Side-chain replacements in a minibinder designed against Phycisphaerae DinB

The starting design was a helical minibinder of 91 residues, modelled against the damage-inducible protein DinB from Phycisphaerae, possibly a single domain of that protein.

Target sequence: MVCGLGAGRHEAARVSYRSHMSLIAHFQQMLAYESWANERSVASLETVPAANRGEDKFTRACGLVPHNVIARRVWLMRIKGTPHENPKEWFPAWDVAQTRAQAAEVDGLWREFLAGLRDADLAAELQYTASDGSKFVSSVGDVLTHVFNHSTYHRGQIARIVHELGGQRASTDHIAFTRRNG

Starting design: MTFKERLAQLMRQYSDPAALRALSLAQRSADIREIDQFIDVGVAEGLVGLLTPEQQAQLAQLDRTADDLARVNSEERAADRATGRPPSDAR

Co-folded model of the target and the binder:
């Protein structure tokens, strides 16, 4: 538990200490990953053959990155205490250009939010109401983890649908975003 | 309306597969979207875990109903192309 992890000052391995990110820095990396992964998922929808873009499953897949964007807006409003009604449309019918524009706006809002976030803020408890009226409490840190996991779940749905409809599914594994050639 | 109450409502609304298949392609697409969005929100917000096992089975049946309707639409689109019938989507 204690053997030098998080000690910070020991220079036994400079690479080891630099790979030891704070939780805030980790969430900043997850935001960059979210942007990269959502864009790859959107691009993969553009590989679905035109003959299959009338399919109901295609319409569903096209709503999932917009949903990831909407969910991040909602969670940010909940965290900041600027409550609004849950959205009437969780899966809006945005075209690709609108999806990219909305994603960029929300990415910017989240970038600014995370830049101002302190470690002490992660333990703060957030009371919120789910879309069906159920009331819950979660830490800010758990909400941040949830947001990025939630998006990955929906990107898995997109990858499956794109493949089923004859397109080229995207690989959006987090390790693909972070790894370097050895 | 709670997630459980909405589930009960949708189960009543989508209880007759033959009637659903007889609808227009556009109406079946609207029904599929309603069911899919209900399920996806329930999963995304962790509301499915609040259901009883019987209610989870009902949710699974709704999911299968939407899948069946999507297959009916796909077959109808393919048949319309094969017969030269004007496509409803003109895409």

The binder's third helix supplied most of the interface, running from the target's Asp56 and Arg60, past Trp90, Phe91 and Tyr153, to Arg78 and Ser131. The following loop lay against the target's Asp132 and Phe136, the first helix also reached Asp132, and the fourth met Gly54, Glu55 and Asp56. All structures described here, and every gain, loss or tie, were estimated by computation rather than measured.

Each mutant was made from the best design so far, called the incumbent, and compared with it. Replaced residues belong to the binder, and their contact partners belong to the target.

Mutant 1. Ile32, which lay against Asp56 from the third helix, was changed to His, and Ala70, which grazed the same aspartate from the fourth, to Arg. Predicted affinity fell sharply, and the model found no reliable placement for the binder. Arginine might seem a natural partner for an acidic patch, but either replacement could have crowded this spot.

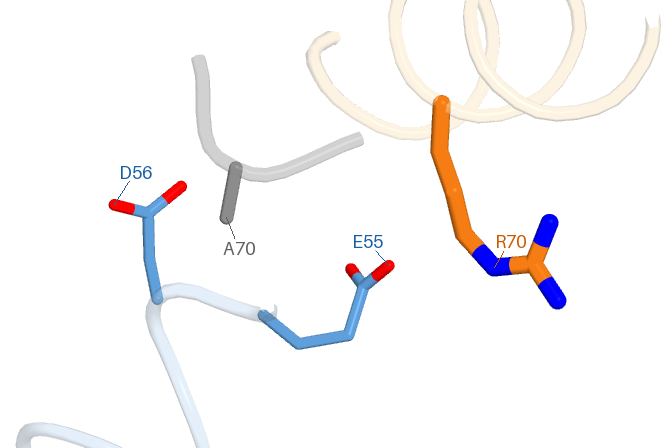
Ala70 to Arg, overlaid on the incumbent's pose near Glu55 and Asp56, with the old side chain gray, the new one orange and target residues blue. The close-ups each come from a single predicted structure, whose polar contacts are dashed; the text follows the consensus of the predictions, so the two can differ.

Mutant 2. The replacements were Glu45 to Gln and Arg77 to Met. Glu45 had formed a salt bridge with Arg78, touched Ala130 and hydrogen-bonded to Ser131, while Arg77 had bonded to the Gly54 backbone and paired with Asp56. The mutant was far inferior by the score. Gln45 kept only a hydrogen bond to Arg78, and Met77 merely rested against Gly54 and Glu55. Removing charge pairs at both ends of the interface probably explained the loss.

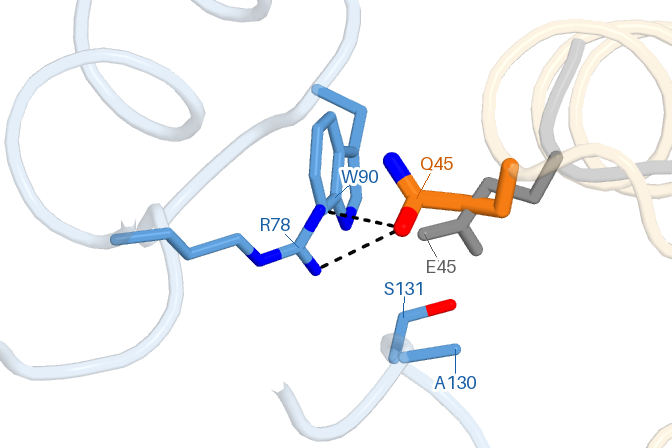
Glu45 to Gln, shown with the target's Arg78, Trp90, Ala130 and Ser131.

Mutant 3. Asp40 was changed to Leu and Ala44 to Pro. The aspartate had paired with Arg60, touched Phe91 and hydrogen-bonded to Gln157; the alanine had sat at the edge of a histidine cluster. By the model, this design was much less likely to bind, and its pose was uncertain. Leucine cannot make those polar bonds, and proline tends to disrupt helices, so either could have been responsible.

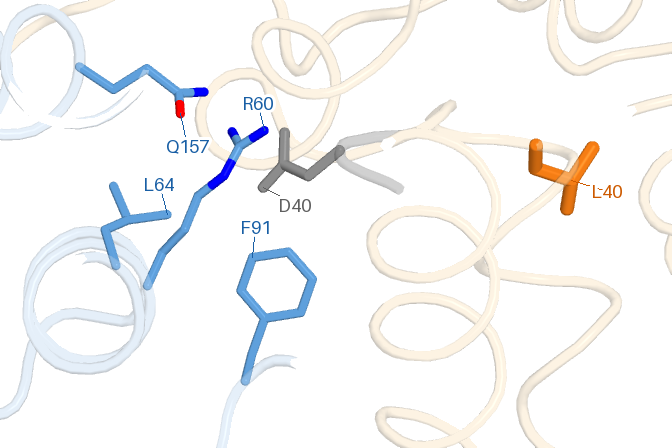
Asp40 to Leu, overlaid on the incumbent's pose among Arg60, Leu64, Phe91 and Gln157.

Mutant 4. Asp67, a fourth-helix residue with no persistent target contact, was changed to Glu. Predicted affinity was much lower, and no dependable pose emerged. The contacts offered no explanation for so large an effect from one added methylene group.

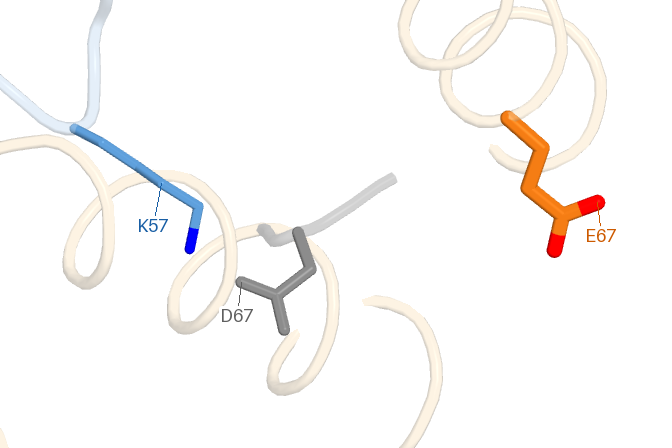
Asp67 to Glu, overlaid on the incumbent's pose near the target's Lys57.

Mutant 5. Asp36, which lay against Arg60 and formed a salt bridge with it, was changed to Ser. The modelled interaction was essentially unchanged, and the incumbent was retained. Ser36 still touched Arg60. The lost salt bridge appeared dispensable, perhaps because the binder's Asp40 also paired with that arginine.

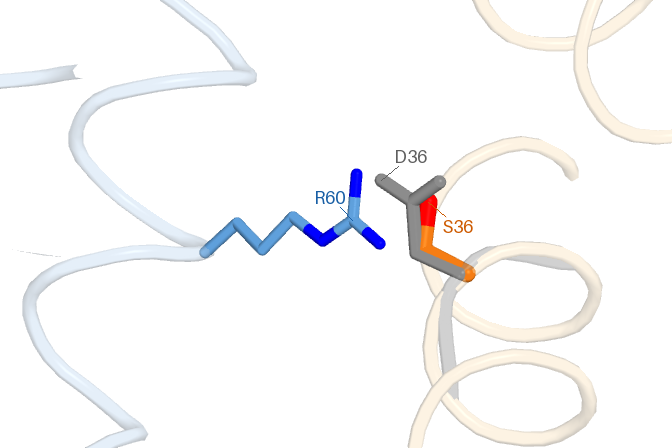
Asp36 to Ser, beside the target's Arg60.

Mutant 6. Gln37, which rested on Phe91, was changed to Tyr, and Asp40, the partner of Arg60, Phe91 and Gln157, to Glu. A steep fall in predicted affinity followed, and the binder could not be placed reliably. The charge was preserved but both side chains grew, suggesting that space beside Phe91 was limited.

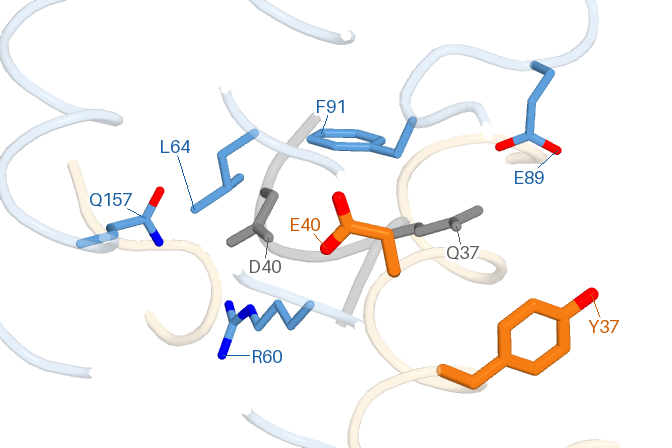
Gln37 to Tyr and Asp40 to Glu, overlaid on the incumbent's pose near Arg60, Glu89, Phe91 and Gln157.

Mutant 7. The replacements were Glu45 to Asp, at the contact with Arg78, Ala130 and Ser131, and Ser74 to Ala, at a hydrogen bond to Glu55. Predicted affinity rose, and this mutant became the incumbent. Asp45 kept the salt bridge and the bonds to Ser131, whereas Ala74 only brushed Glu55. The binder's Asp40 now reached His154, and its Ala44 backbone bonded to Trp75. The shorter acid may have let the helix settle closer, although neither replacement was tested alone.

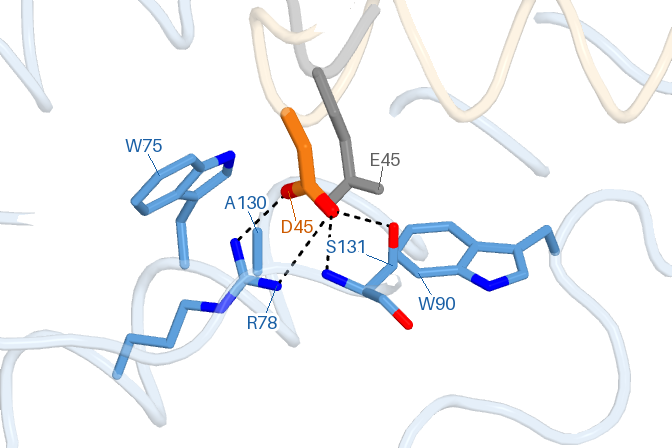
Glu45 to Asp, shown with Trp75, Arg78, Trp90, Ala130 and Ser131.

Mutant 8. Asp36, paired with Arg60, was changed to Ser, together with Gln37 to Glu at the Phe91 contact. The modelled interaction weakened. Ser36 touched Arg60 and made a backbone hydrogen bond to it, and Glu37 stayed on Phe91. A salt bridge that the incumbent had between binder Asp67 and target Lys57 disappeared. Because Ser36 had been neutral in an earlier background, suspicion fell on the new charge at position 37, near the target's Glu89.

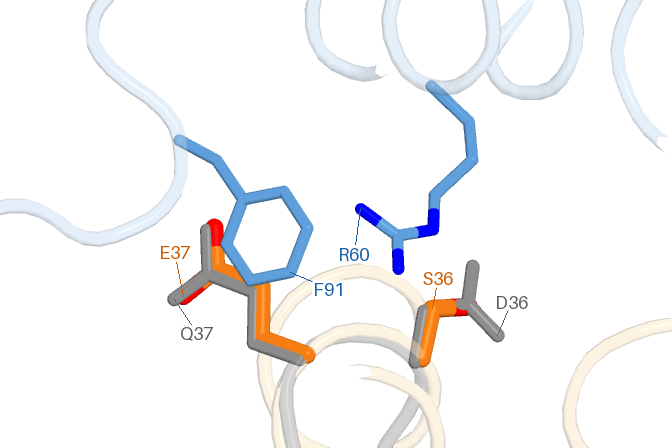
Asp36 to Ser and Gln37 to Glu, beside Arg60 and Phe91.

Mutant 9. Arg77 was changed to Met alone. In the incumbent it bonded to the Gly54 backbone and formed salt bridges with Glu55 and Asp56. The result was inferior by the score. Met77 lay against Gly54 and Glu55 without polar bonds, and binder Asp67 again lost Lys57. This acidic loop and helix end evidently favored a positive charge over a neutral chain of similar shape.

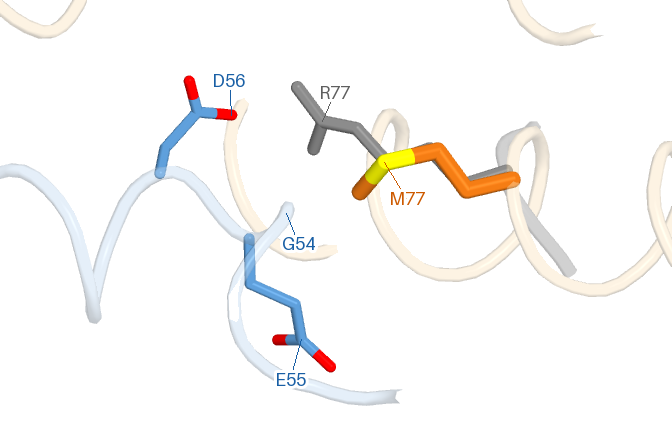
Arg77 to Met, facing Gly54, Glu55 and Asp56.

Mutant 10. Gln37, the neighbor of Phe91, was changed to Ile. Predicted affinity dropped steeply, leaving no trustworthy pose. A hydrophobic residue might have been expected to suit an aromatic partner, but isoleucine branches close to the backbone and may have fitted poorly where flexible glutamine had lain.

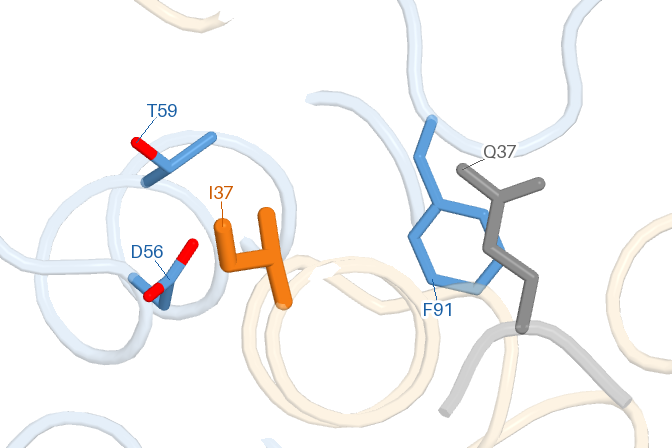
Gln37 to Ile, overlaid on the incumbent's pose near Asp56, Thr59 and Phe91.

Mutant 11. Ala44, which touched His150 and bonded through its backbone to Trp75 and His146, was changed to Tyr. Predicted affinity stayed about level, so Ala44 remained. The ring reached His67, Ala71, Val74, Trp75, Arg78, Trp90 and His150 of the target, and the backbone bond to His146 survived while that to Trp75 did not. There was room here, but the lost bond or the burial of a hydroxyl may have offset the added packing.

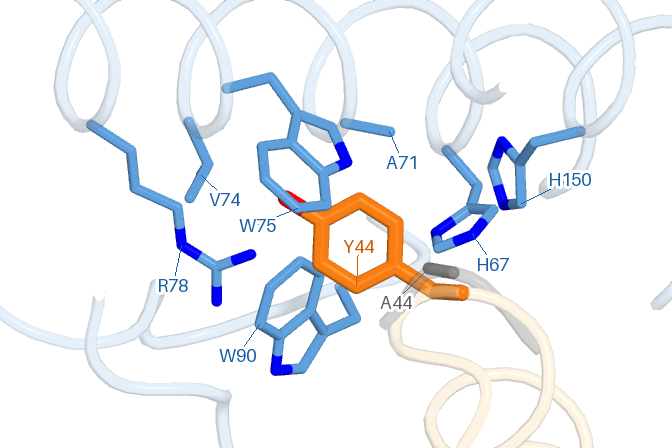
Ala44 to Tyr, among the target's His67, Val74, Trp75, Arg78, Trp90 and His150.

Mutant 12. Val43, which lay on Tyr153, was changed to Ile, and Ala70, at the margin of Asp56, to Leu. The model rated this design far less likely to bind. Ile43 kept Tyr153, Leu70 pressed on Asp56 and Lys57, and binder Asp67 lost its salt bridge. As in mutant 1, added bulk at position 70 accompanied a large loss, which hinted at crowding without isolating the cause.

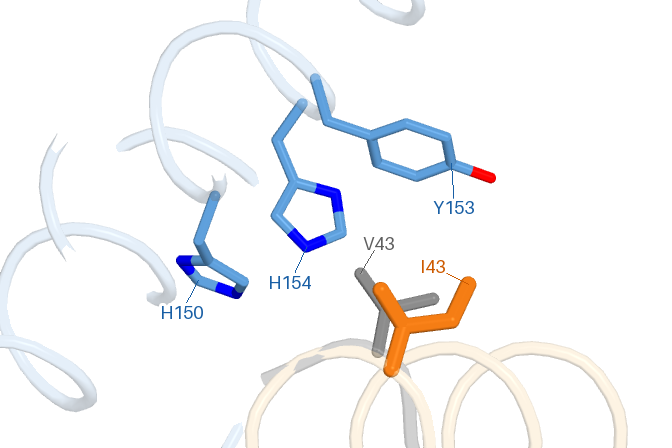
Val43 to Ile, shown with His150, Tyr153 and His154.

Mutant 13. The replacements were Asp40 to Ala and Arg77 to Phe. Asp40 had paired with Arg60 and touched Phe91 and His154; Arg77 had engaged Gly54, Glu55 and Asp56. Predicted affinity was lower. Ala40 touched the target's His67 and Phe91, and Phe77 touched only Gly54. Elsewhere, binder Asp67 switched from Lys57 to Arg60, Ile32 reached Arg60, Gln37 bonded to Glu89, and Val41 left Phe91. These rearrangements apparently did not repay the lost salt bridges.

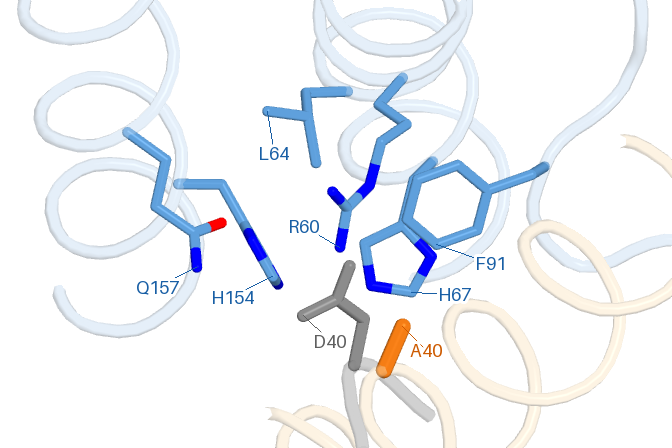
Asp40 to Ala, shown with the target's Arg60, His67, Phe91, His154 and Gln157.

Mutant 14. Asp45, which paired with Arg78, touched Ala130 and bonded to Ser131, was changed to Thr. The modelled interaction became much weaker. Thr45 scarcely reached Ser131, and the binder's Ala44 and Leu50 lost their hold on Trp75 and Phe136, respectively. The carboxylate therefore seemed to anchor this whole end of the interface, a role a hydroxyl could not fill.

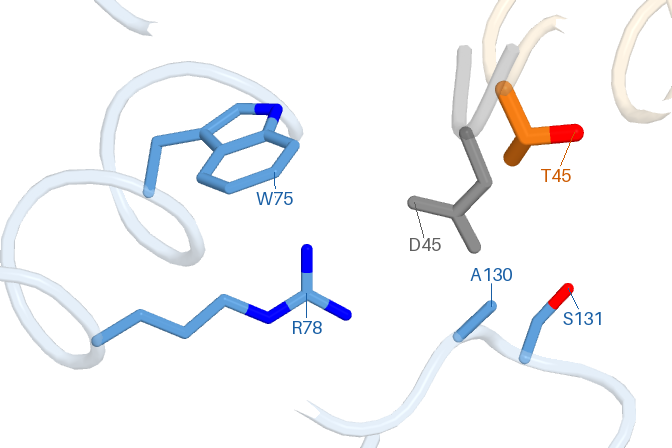
Asp45 to Thr, shown with Trp75, Arg78, Ala130 and Ser131.

Mutant 15. Asp36, salt-bridged to Arg60, was changed to Trp. This design was superior by the score and replaced the incumbent. Trp36 spread across Asp56, Lys57 and Arg60, probably benefiting from the way an indole can lie along lysine and arginine side chains. Together with the neutral serine result, this suggested that coverage mattered more here than charge. Binder Asp67 lost Lys57 here too, so that pairing alone was unlikely to explain the earlier declines.

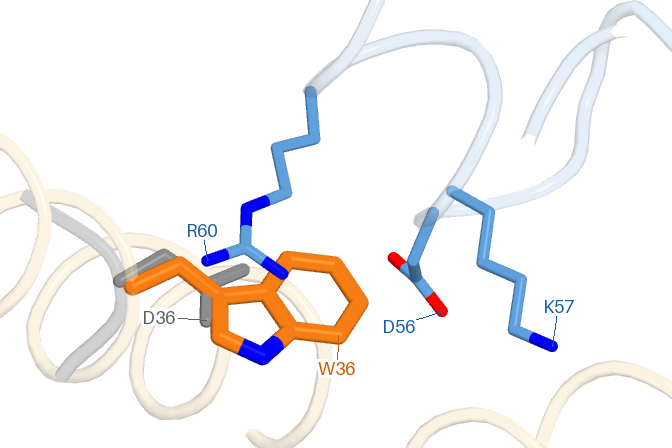
Asp36 to Trp, against Asp56, Lys57 and Arg60.

Mutant 16. Ile32, resting on Asp56, was changed to Lys, and Leu47, which lay against Asp132 and Phe136 from the loop, to Ile. Predicted affinity fell a long way, and no pose was credible. Lysine could have been repelled by the target's nearby Lys57 and Arg60, or the different branching of isoleucine could have spoiled the loop's fit.

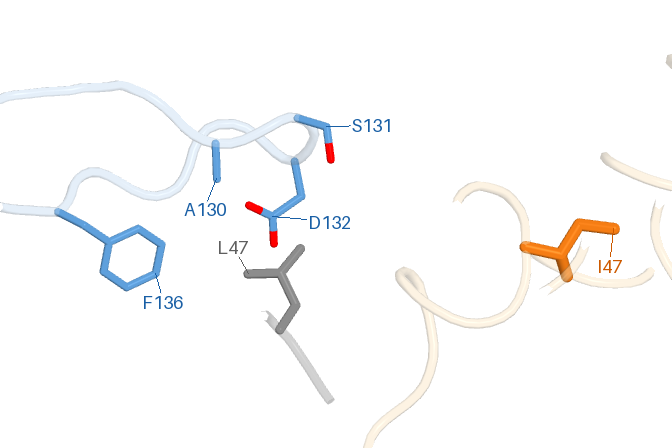
Leu47 to Ile, overlaid on the incumbent's pose near Ala130, Ser131, Asp132 and Phe136.

Mutant 17. Val41, in contact with Trp90 and Phe91, was changed to Ala. The modelled interaction strengthened, and Ala41 was carried forward. It kept both aromatic contacts, while the binder's Val43 gained His150 and its Ala44 gained Trp90. The smaller side chain probably allowed a closer approach, and alanine also favors helices more than valine does.

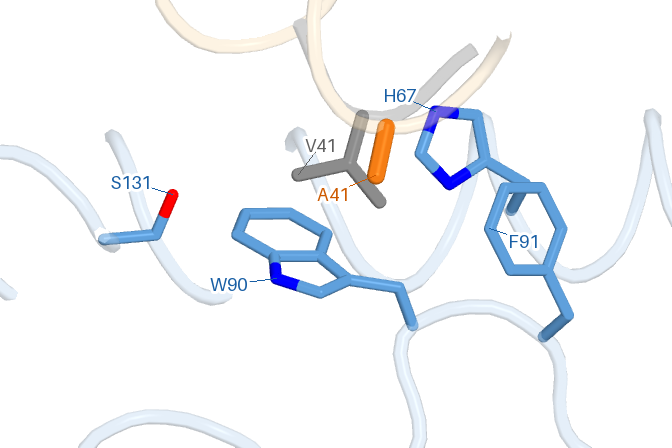
Val41 to Ala, shown with the target's His67, Trp90, Phe91 and Ser131.

Mutant 18. Ser29, hydrogen-bonded to Asp56, was changed to Thr, and Arg77, the partner of Gly54, Glu55 and Asp56, to Asn. By the model, binding became less likely. Thr29 preserved its hydrogen bond, but Asn77 only skimmed Gly54, and binder Val43 lost His150. Loss of the arginine's reach and charge was the likelier cause, in keeping with mutant 9.

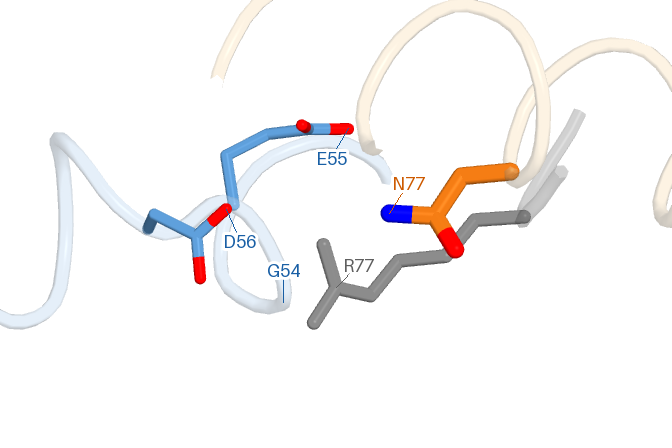
Arg77 to Asn, facing Gly54, Glu55 and Asp56.

The best design overall was mutant 17, which combined Asp36 to Trp, Val41 to Ala, Glu45 to Asp and Ser74 to Ala. Its predicted affinity was far higher than that of the starting design, and its interface was modelled with confidence.

Final design: MTFKERLAQLMRQYSDPAALRALSLAQRSADIREIWQFIDAGVADGLVGLLTPEQQAQLAQLDRTADDLARVNAEERAADRATGRPPSDAR

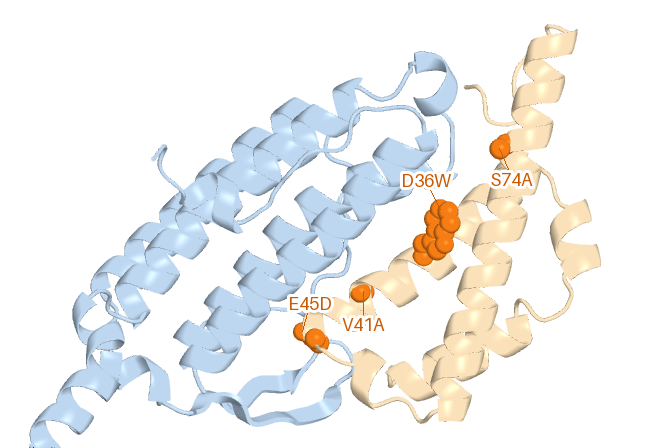
The final complex, with the target pale blue, the binder pale orange and the side chains that differ from the start as orange spheres.

The predictions favored a binder whose third helix lay close to the target, held by well-placed charges. These were a carboxylate at position 45 for Arg78 and Ser131, aspartate at 40 for Arg60 and Gln157, and, from the fourth helix, arginine at 77 for Gly54, Glu55 and Asp56. The evidence was direct for positions 45 and 77, whereas position 40 was only changed alongside others. A broad aromatic ring at 36 suited the Lys57 and Arg60 surface, and alanine at 41 suited Trp90 and Phe91. Alanine sufficed at 44, where tyrosine added contacts without predicted benefit. The binder's Phe3, Leu47 and Leu50 covered the Asp132 and Phe136 patch, its Val43 met His150 and Tyr153, and its Ser29 and Asn73 bonded to Asp56, though none of these was tested alone.

The predictions argued against removing the charge at 45 or 77, placing isoleucine instead of glutamine at 37, or lengthening the binder's Asp67. Less certainly, since the replacements came in pairs, they disfavored bulk at 70, proline at 44 and substitutes for Ile32 or Asp40.